# Shaping a minibinder for calmodulin

Calmodulin is a eukaryotic calcium sensor whose two lobes commonly close around a helix of a partner protein. The site here spans both lobes, with methionine-rich hydrophobic surfaces bordered by acidic residues.

Target sequence: MADQLTEEQIAEFKEAFSLFDKDGDGTITTKELGTVMRSLGQNPTEAELQDMINEVDADGNGTIDFPEFLTMMARKMKDTDSEEEILEAFKVFDKDGNGFISAAELRHIMTNLGEKLTDEEVDEMIREADIDGDGQINYEEFVKMMMSK

The binder has 84 residues and meets this site with two helices.

Starting sequence: RSRSARIRQAYLIATVMVIFMRDGYRGQLRSMKERAKKAREEGKLEEAERREARIKELEGQMDTFPQKFFGLVLTRLPKRVFAQ

Predicted structure:
């Protein structure tokens, strides 16, 4: 049951799931995962893709359906360990290890990857992340803000 | 919902998706390492070396993949944030 997510959160996870499930059949297969990985410059083998799915596939059927995906996401959203994992994931952007992420680098990611946003949309996304407006994003405080209700 | 609240939620959703993919990568690496170890224990040295080389290549790719995937997800979600 994914009843611990709000309807808006479910809608956003469905949008993210659609990155993989392009034909809308409600599953992520090795073929769909491979397409996403190759769009990001990776070149996984079929066996590698299956390994990735097997790691996160709770029922072991070789694919990931949307209800299963939501259950995993709800767990991640509520777990204290998830907060630490979120913080660790953000450290990828923290080149100097100083607890800050460059706003310029975040902008680069948003303007050069994925779907095109307008300059105004990017500016608004950056302003929200750059709480002090100094071009440096304190990711620990941003993570805590994201996890608060 | 305020737009600020929706933007913060988009960042959260994108971050959770990155963790999801990272878990998949870690599982992939774990399985590859187990197979390389088994090949070496069985004396299949060319196979073990091939598998170890691929592991090293994939570990090198882990440095940049989370950023790229984060951007892919984060730019998909604004369709809902800014449309409504």
């Amino acid at each position: 049951m994914a009843d611990q997510l709000t309807e808006e959160q479910i809608a956003e996870f469905k949008e993210a799931f659609s990155l993989f499930d392009k034909d809308g059949d409600g599953t992520i297969t090795t073929k769909e995962l491979g397409t996403v990985m190759r769009s990001l410059g990776q070149n996984p083998t079929e066996a590698e893709l299956q390994d990735m799915i097997n790691e996160v596939d709770a029922d072991g059927n070789g694919t990931i359906d949307f209800p299963e995906f939501l259950t995993m996401m709800a767990r991640k959203m509520k777990d204290t360990d998830s907060e630490e994992e979120i913080l660790e994931a953000f450290k990828v952007f923290d080149k100097d290890g100083n607890g800050f992420i460059s706003a310029a680098e975040l902008r680069h990611i948003m303007t050069n990857l994925g779907e095109k946003l307008t300059d105004e949309e990017v500016d608004e996304m950056i302003r929200e992340a750059d709480i002090d407006g100094d071009g440096q994003i304190n990711y620990e405080e941003f993570v805590k803000m994201m996890m608060s209700k | 919902r305020s737009r600020s609240a929706r933007i913060r939620q988009a960042y959260l959703i994108a971050t959770v998706m990155v963790i999801f993919m990272r878990d998949g990568y870690r599982g992939q690496l774990r399985s590859m390492k187990e197979r390389a170890k088994k090949a070496r224990e069985e004396g299949k040295l060319e196979e073990a070396e091939r598998r170890e080389a691929r592991i090293k290549e994939l570990e090198g790719q882990m440095d940049t993949f989370p950023q790229k995937f984060f951007g892919l997800v984060l730019t998909r979600l604004p369709k809902r944030v800014f449309a409504q």

Every structure here is a computer prediction, and every gain, loss or tie is estimated rather than measured. Each candidate is made from, and compared with, the baseline, meaning the best design so far. Mutations are always in the binder and carry forward only when the candidate scores above the baseline.

## The first helix between the lobes

Problem: Binder I13 lies against target E12 and F13, and binder I19 against target K76, E85 and I86. What does I13→V + I19→M do?

Solution: The candidate scores about level with the baseline. Both new side chains keep the same partners, suggesting some latitude in hydrophobic shape at these positions.

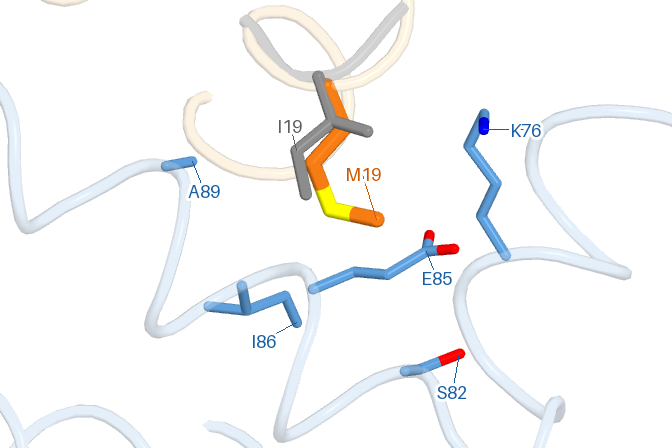
I19→M, with the old side chain gray, the new one orange, and target residues including K76, E85 and I86 blue. In every panel, a dashed line is a polar contact in that particular model; the description keeps to bonds found in a majority of the models.

Problem: Binder R6 only grazes target E8 and E12, while binder T15 rests on target I86 and F90. How does R6→K + T15→K fare?

Solution: It is strongly disfavored by the calculation, and no reliable pose emerges. R6→K is conservative and peripheral, so the likelier cause is burying the charge of binder K15 among hydrophobic residues.

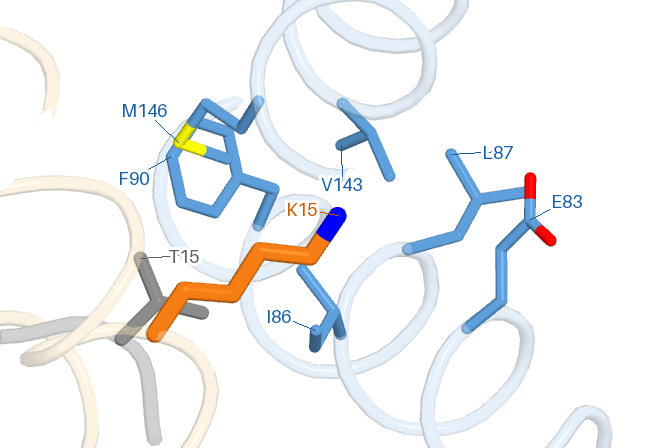
T15→K laid onto the baseline pose, near target I86, F90 and M146.

Problem: Binder T15 touches target I86 and F90, and binder Q28 meets target E48, D51 and M52. What follows from T15→L + Q28→Y?

Solution: Predicted binding hardly changes. The leucine also reaches target M146, and the tyrosine keeps the glutamine's partners. Both sites appear to have room for larger side chains, though bulk alone is evidently not enough.

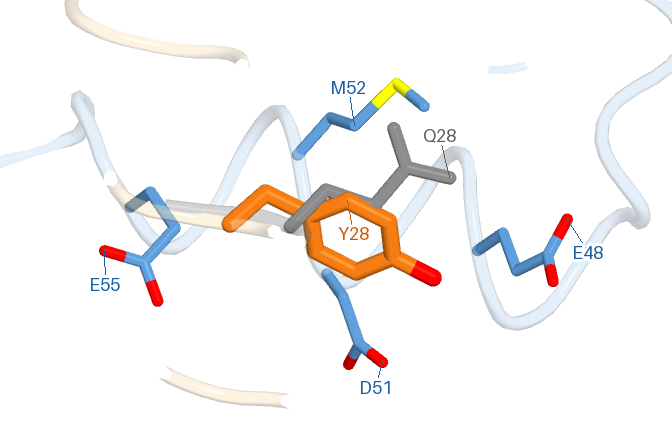
Q28→Y beside target E48, D51, M52 and E55.

## Aromatic contacts on both helices

Problem: Binder Q67 contacts target F93 and I109, while binder F82 covers target E121, E124 and M125. What is the effect of Q67→M + F82→D?

Solution: The pair is predicted to impair binding severely, and the binder cannot be placed with confidence. Aspartate removes an aromatic surface and brings negative charge toward the glutamates, a plausible cause, although the mutations are not tested separately.

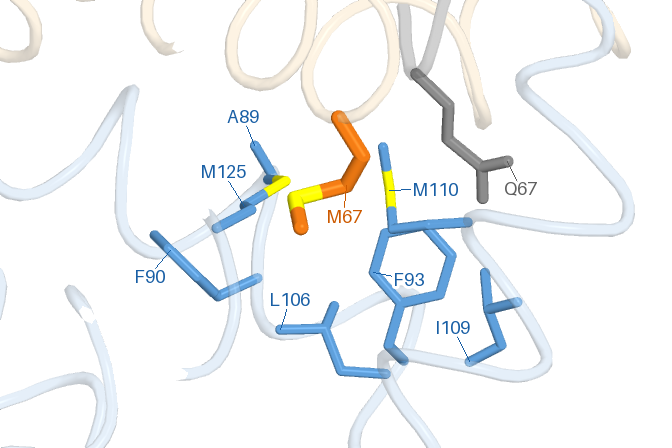
Q67→M among target F93, I109 and M110.

Problem: Binder R8 forms a salt bridge with target E128 and touches target M145. Binder F69 sits against target F20 and L40. What happens with R8→V + F69→W?

Solution: This candidate scores far below the baseline, with no dependable pose. Valine cannot keep the salt bridge, and tryptophan may crowd a space suited to phenylalanine. Either or both could be responsible.

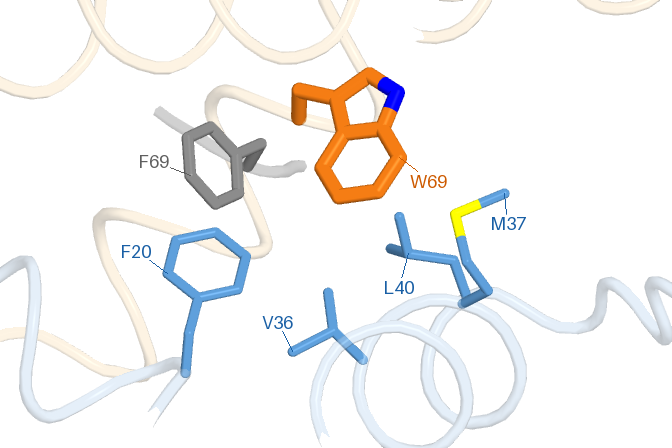
F69→W near target F20, V36, M37 and L40.

Problem: Binder Y11 nestles among target L106, M125, A129, F142 and M146, hydrogen bonding to the M125 backbone. Binder G24 scarcely reaches target D51, M52, E55 and V56. What does Y11→E + G24→N bring?

Solution: By the model, it is much less likely to bind, and its pose is uncertain. Replacing a ring with a carboxylate in a hydrophobic pocket probably sacrifices packing and buries a charge. The asparagine may also contribute.

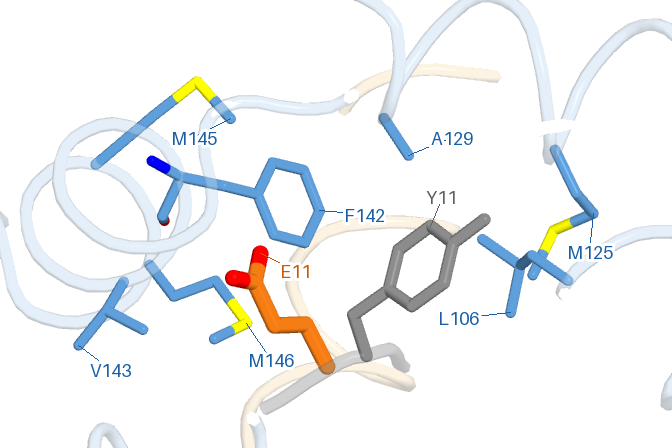
Y11→E laid onto the baseline pose, among target L106, M125, A129 and F142.

## Acidic borders and neighboring pockets

Problem: Binder S4 hydrogen bonds to target E128, and binder K79 makes a salt bridge with target E115. How does S4→H + K79→N compare?

Solution: The calculation finds little difference. Histidine keeps a hydrogen bond to target E128 and leans against it, while asparagine has no lasting contact. The lysine's salt bridge seems dispensable, perhaps because water competes for exposed charges.

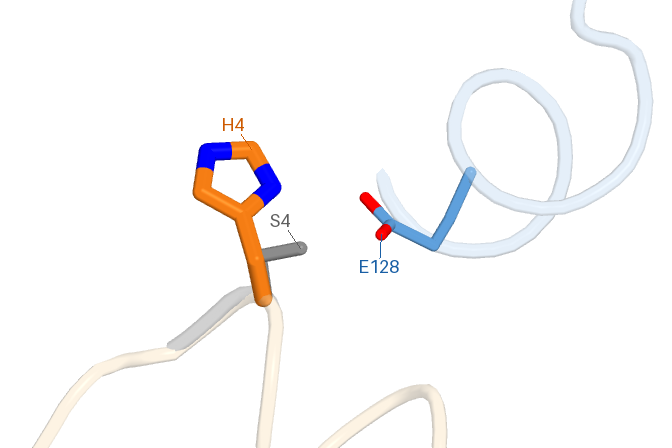
S4→H beside target E128.

Problem: Binder L12 touches target M77 and M146, and binder Q28 lies along target E48, D51 and M52. What comes of L12→R + Q28→I?

Solution: The result is roughly a tie. Arginine retains both methionines and pairs with target D81, but also approaches the positive target K149, so attraction and repulsion may cancel. Isoleucine loses touch with target E48.

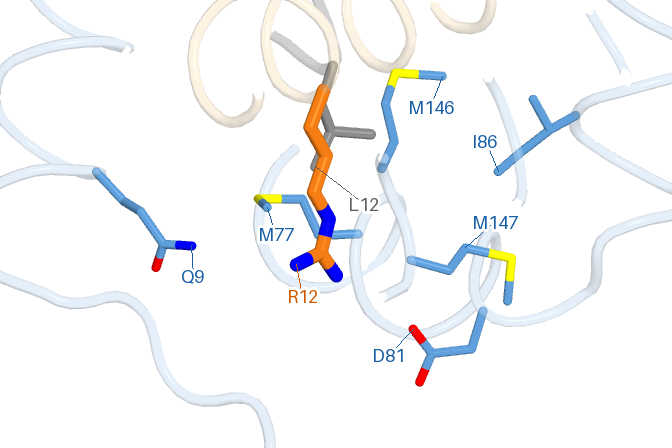
L12→R near target M77, D81 and M146.

Problem: Binder T15 meets target I86 and F90, while binder G24 has only glancing contact with target D51, M52, E55 and V56. What does T15→M + G24→M do?

Solution: It is favored by the calculation and becomes the baseline. Binder M15 adds target A89 and F93 to the threonine's partners, and binder M24 reaches target L33, M52 and V56. Flexible hydrophobic chains probably fill spare space in each lobe, though the credit cannot be divided between them.

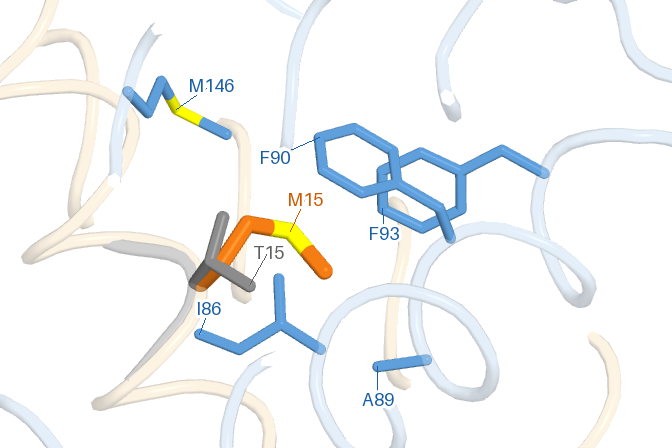
T15→M among target I86, A89, F90 and F93.

Problem: Binder Q28 now contacts target E48 and M52, and binder S31 touches target D51. How does Q28→M + S31→R fare?

Solution: The pair is predicted to improve binding greatly, and both mutations are kept. Methionine spans target E48, D51 and M52. Arginine lies along target D51, N54 and E55, hydrogen bonding to the N54 backbone and forming a salt bridge with E55. Longer side chains may cover this acidic helix more fully, with charge pairing a possible addition.

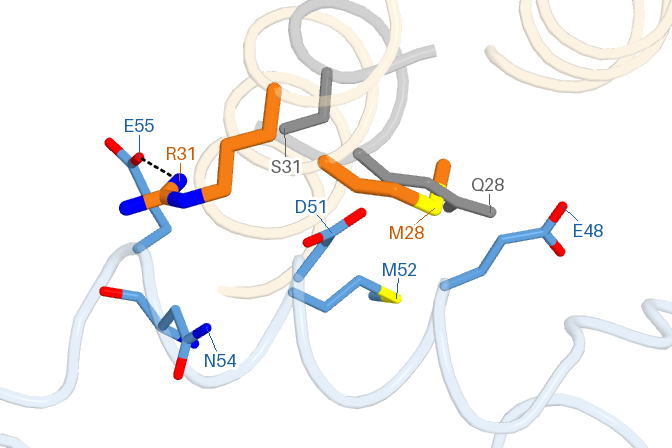
Q28→M + S31→R along target E48, D51, M52, N54 and E55.

Problem: Binder V16 sits against target F13, M73 and K76, and binder M32 against target E48. What follows from V16→Y + M32→A?

Solution: It is expected neither to help nor to hurt appreciably. Tyrosine gains target M77 and I86 but gives up target M73, while alanine makes no steady contact. Gains and losses may offset each other.

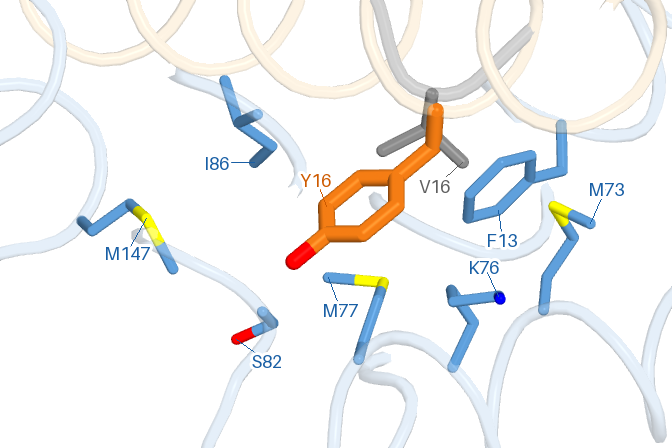
V16→Y among target F13, M73, K76, M77 and I86.

Problem: Binder Y11 occupies the pocket of target L106, M125, A129 and F142, with its hydrogen bond to the M125 backbone. Binder R22 brushes target E88 and A89. What happens with Y11→F + R22→I?

Solution: The candidate scores close to the baseline. Phenylalanine keeps the pocket contacts without the hydrogen bond, suggesting that the ring matters more than the hydroxyl. Isoleucine merely skims target V92.

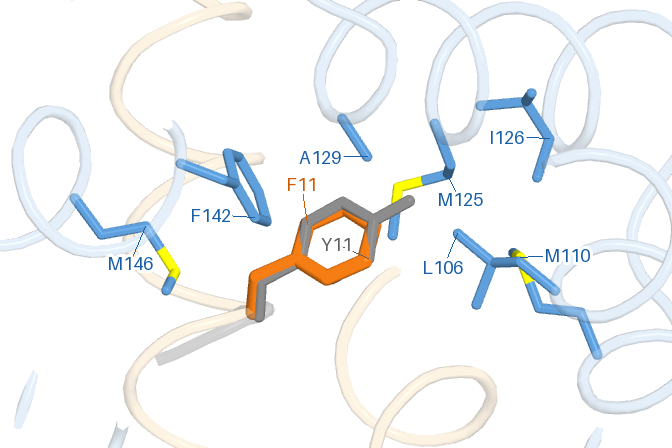
Y11→F among target L106, M125, A129 and F142.

## The second helix and the central pockets

Problem: Binder R31 engages target D51, N54 and E55. Binder R76 forms salt bridges with target E15 and E115, hydrogen bonds to target S18 and touches target L19. What is the effect of R31→M + R76→P?

Solution: Predicted binding stays about the same. Methionine still contacts target D51 and N54, and proline rests on target E15 and E115. Neither arginine's polar bonds appear essential, which cautions against crediting the earlier gain to the salt bridge with target E55.

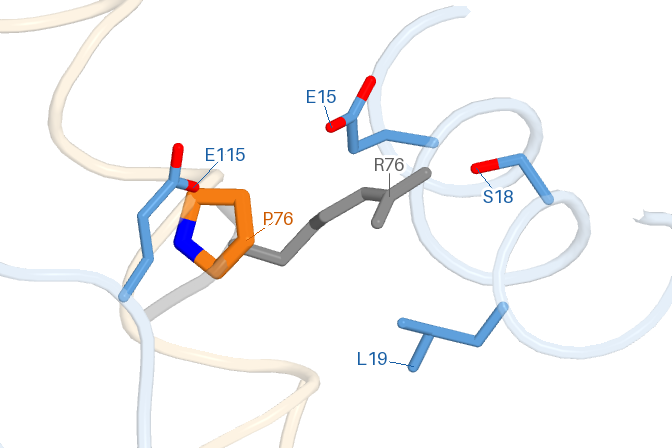
R76→P near target E15, S18, L19 and E115.

Problem: Binder L74 presses against target M110 and M125, while binder R76 meets target E15, S18, L19 and E115. What does L74→N + R76→M bring?

Solution: It is expected to hurt binding substantially. Binder N74 loses the methionines and instead makes a backbone hydrogen bond with target K116, while binder M76 touches target L19 and F20. Contacts on the first helix shift too. Since position 76 tolerates proline, losing the hydrophobic leucine is the likelier cause.

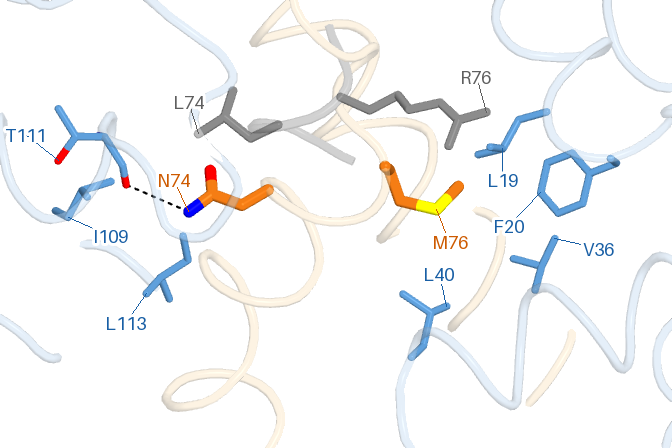
L74→N + R76→M, with the old binder laid onto the new pose, near target L19, F20, I109 and L113.

Problem: Binder V16 contacts target F13, M73 and K76, and binder P78 contacts target L117 and M125. How does V16→M + P78→A compare?

Solution: It scores above the baseline and replaces it. Methionine keeps target F13 and M73 and trades target K76 for M77, while alanine retains the proline's partners. Methionine may fit this hydrophobic pocket better than valine or tyrosine, and alanine may ease strain in the helix. Neither effect is isolated.

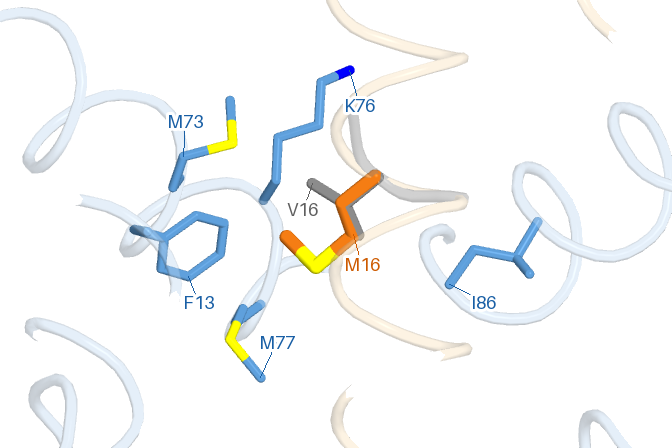
V16→M among target F13, M73, K76 and M77.

Problem: Binder Y11 is enclosed by target L106, M125, A129 and F142, and binder Q61 touches target Q42. What comes of Y11→R + Q61→H?

Solution: The calculation disfavors it. Arginine keeps only target A129 and F142, while histidine stays on target Q42 and adds a hydrogen bond. Together with the glutamate and phenylalanine candidates, this suggests that the pocket prefers a neutral ring to either charge.

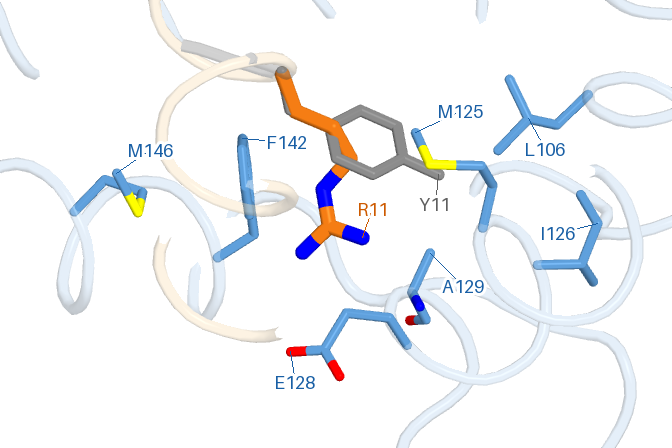
Y11→R among target L106, M125, A129 and F142.

Problem: Binder R6 grazes target E12, while binder R76 engages target E15, S18, L19 and E115. What does R6→E + R76→A do?

Solution: The prediction is essentially unchanged. Glutamate finds no stable partner, and alanine only brushes target E15, L19 and E115. Despite its well-connected appearance, binder R76 again seems to contribute little.

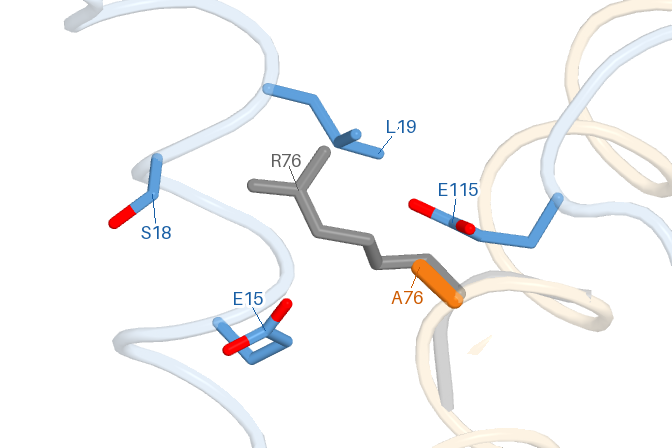
R76→A near target E15, S18, L19 and E115.

Problem: Binder L12 touches target M146. Binder T75 contacts target M110, E115 and L117 and hydrogen bonds to the E115 backbone. How does L12→A + T75→I fare?

Solution: By the model, it is about as likely to bind as the baseline. Alanine still reaches target M146, and isoleucine meets target M110, L113 and E115. Hydrophobic contact may compensate for the lost hydrogen bond.

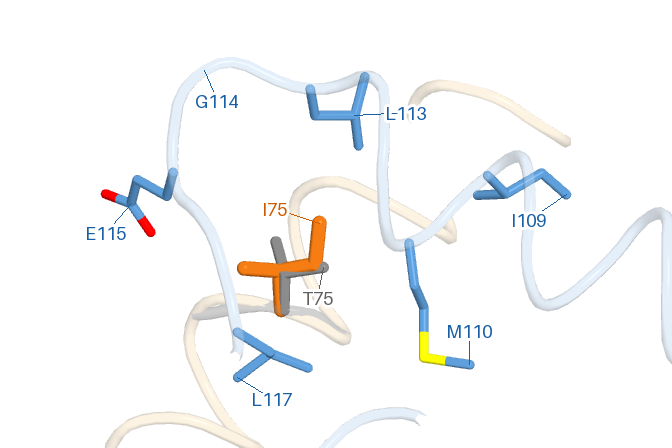
T75→I beside target M110, L113, E115 and L117.

Problem: Binder S4 hydrogen bonds to target E128, and binder V73 rests on target L19. What follows from S4→R + V73→F?

Solution: The candidate scores on a par with the baseline. Arginine forms a salt bridge with target E128, and phenylalanine spreads over target A16, L19 and F20. Binder M16 and M21 lose some packing, which might offset these additions.

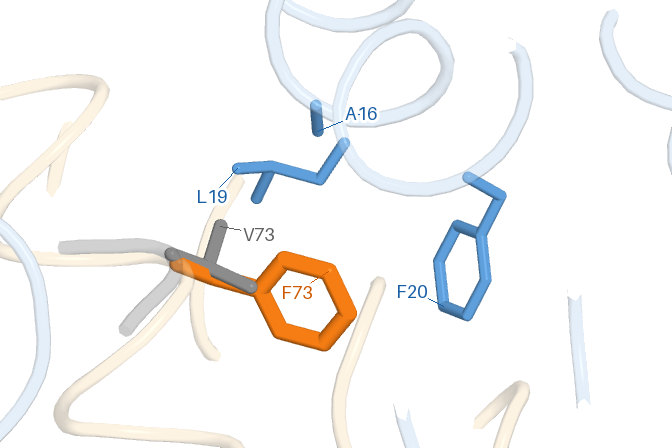
V73→F near target A16, L19 and F20.

## The whole interface

The best design carries T15→M + V16→M + G24→M + Q28→M + S31→R + P78→A. It scores far above the starting design, and its interface is predicted with confidence.

Final sequence: RSRSARIRQAYLIAMMMVIFMRDMYRGMLRRMKERAKKAREEGKLEEAERREARIKELEGQMDTFPQKFFGLVLTRLAKRVFAQ

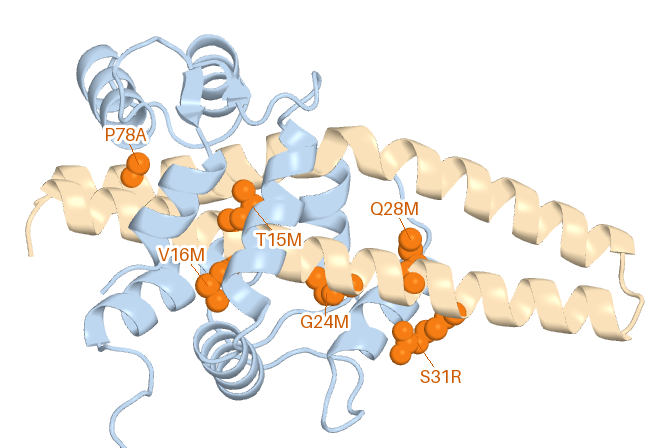
The final complex, with the target pale blue, the binder pale orange and the side chains that differ from the start as orange spheres.

The predictions favor a binder that fills both lobes with hydrophobic side chains. Binder position 11 calls for a neutral aromatic ring, either tyrosine or phenylalanine. Flexible methionines suit positions 15, 16, 24 and 28, alongside a long side chain at 31 and alanine at 78, although all this evidence comes from paired mutations. Binder R8, F69, L74 and F82 look worth preserving, since each is replaced in a strongly disfavored candidate.

Polar contacts at binder positions 4, 76 and 79 appear negotiable, and an extra contact does not by itself improve predicted binding. The calculations argue chiefly against charge in the pockets at binder positions 11 and 15, a polar replacement at 74, and an acid at 82, facing calmodulin's glutamates.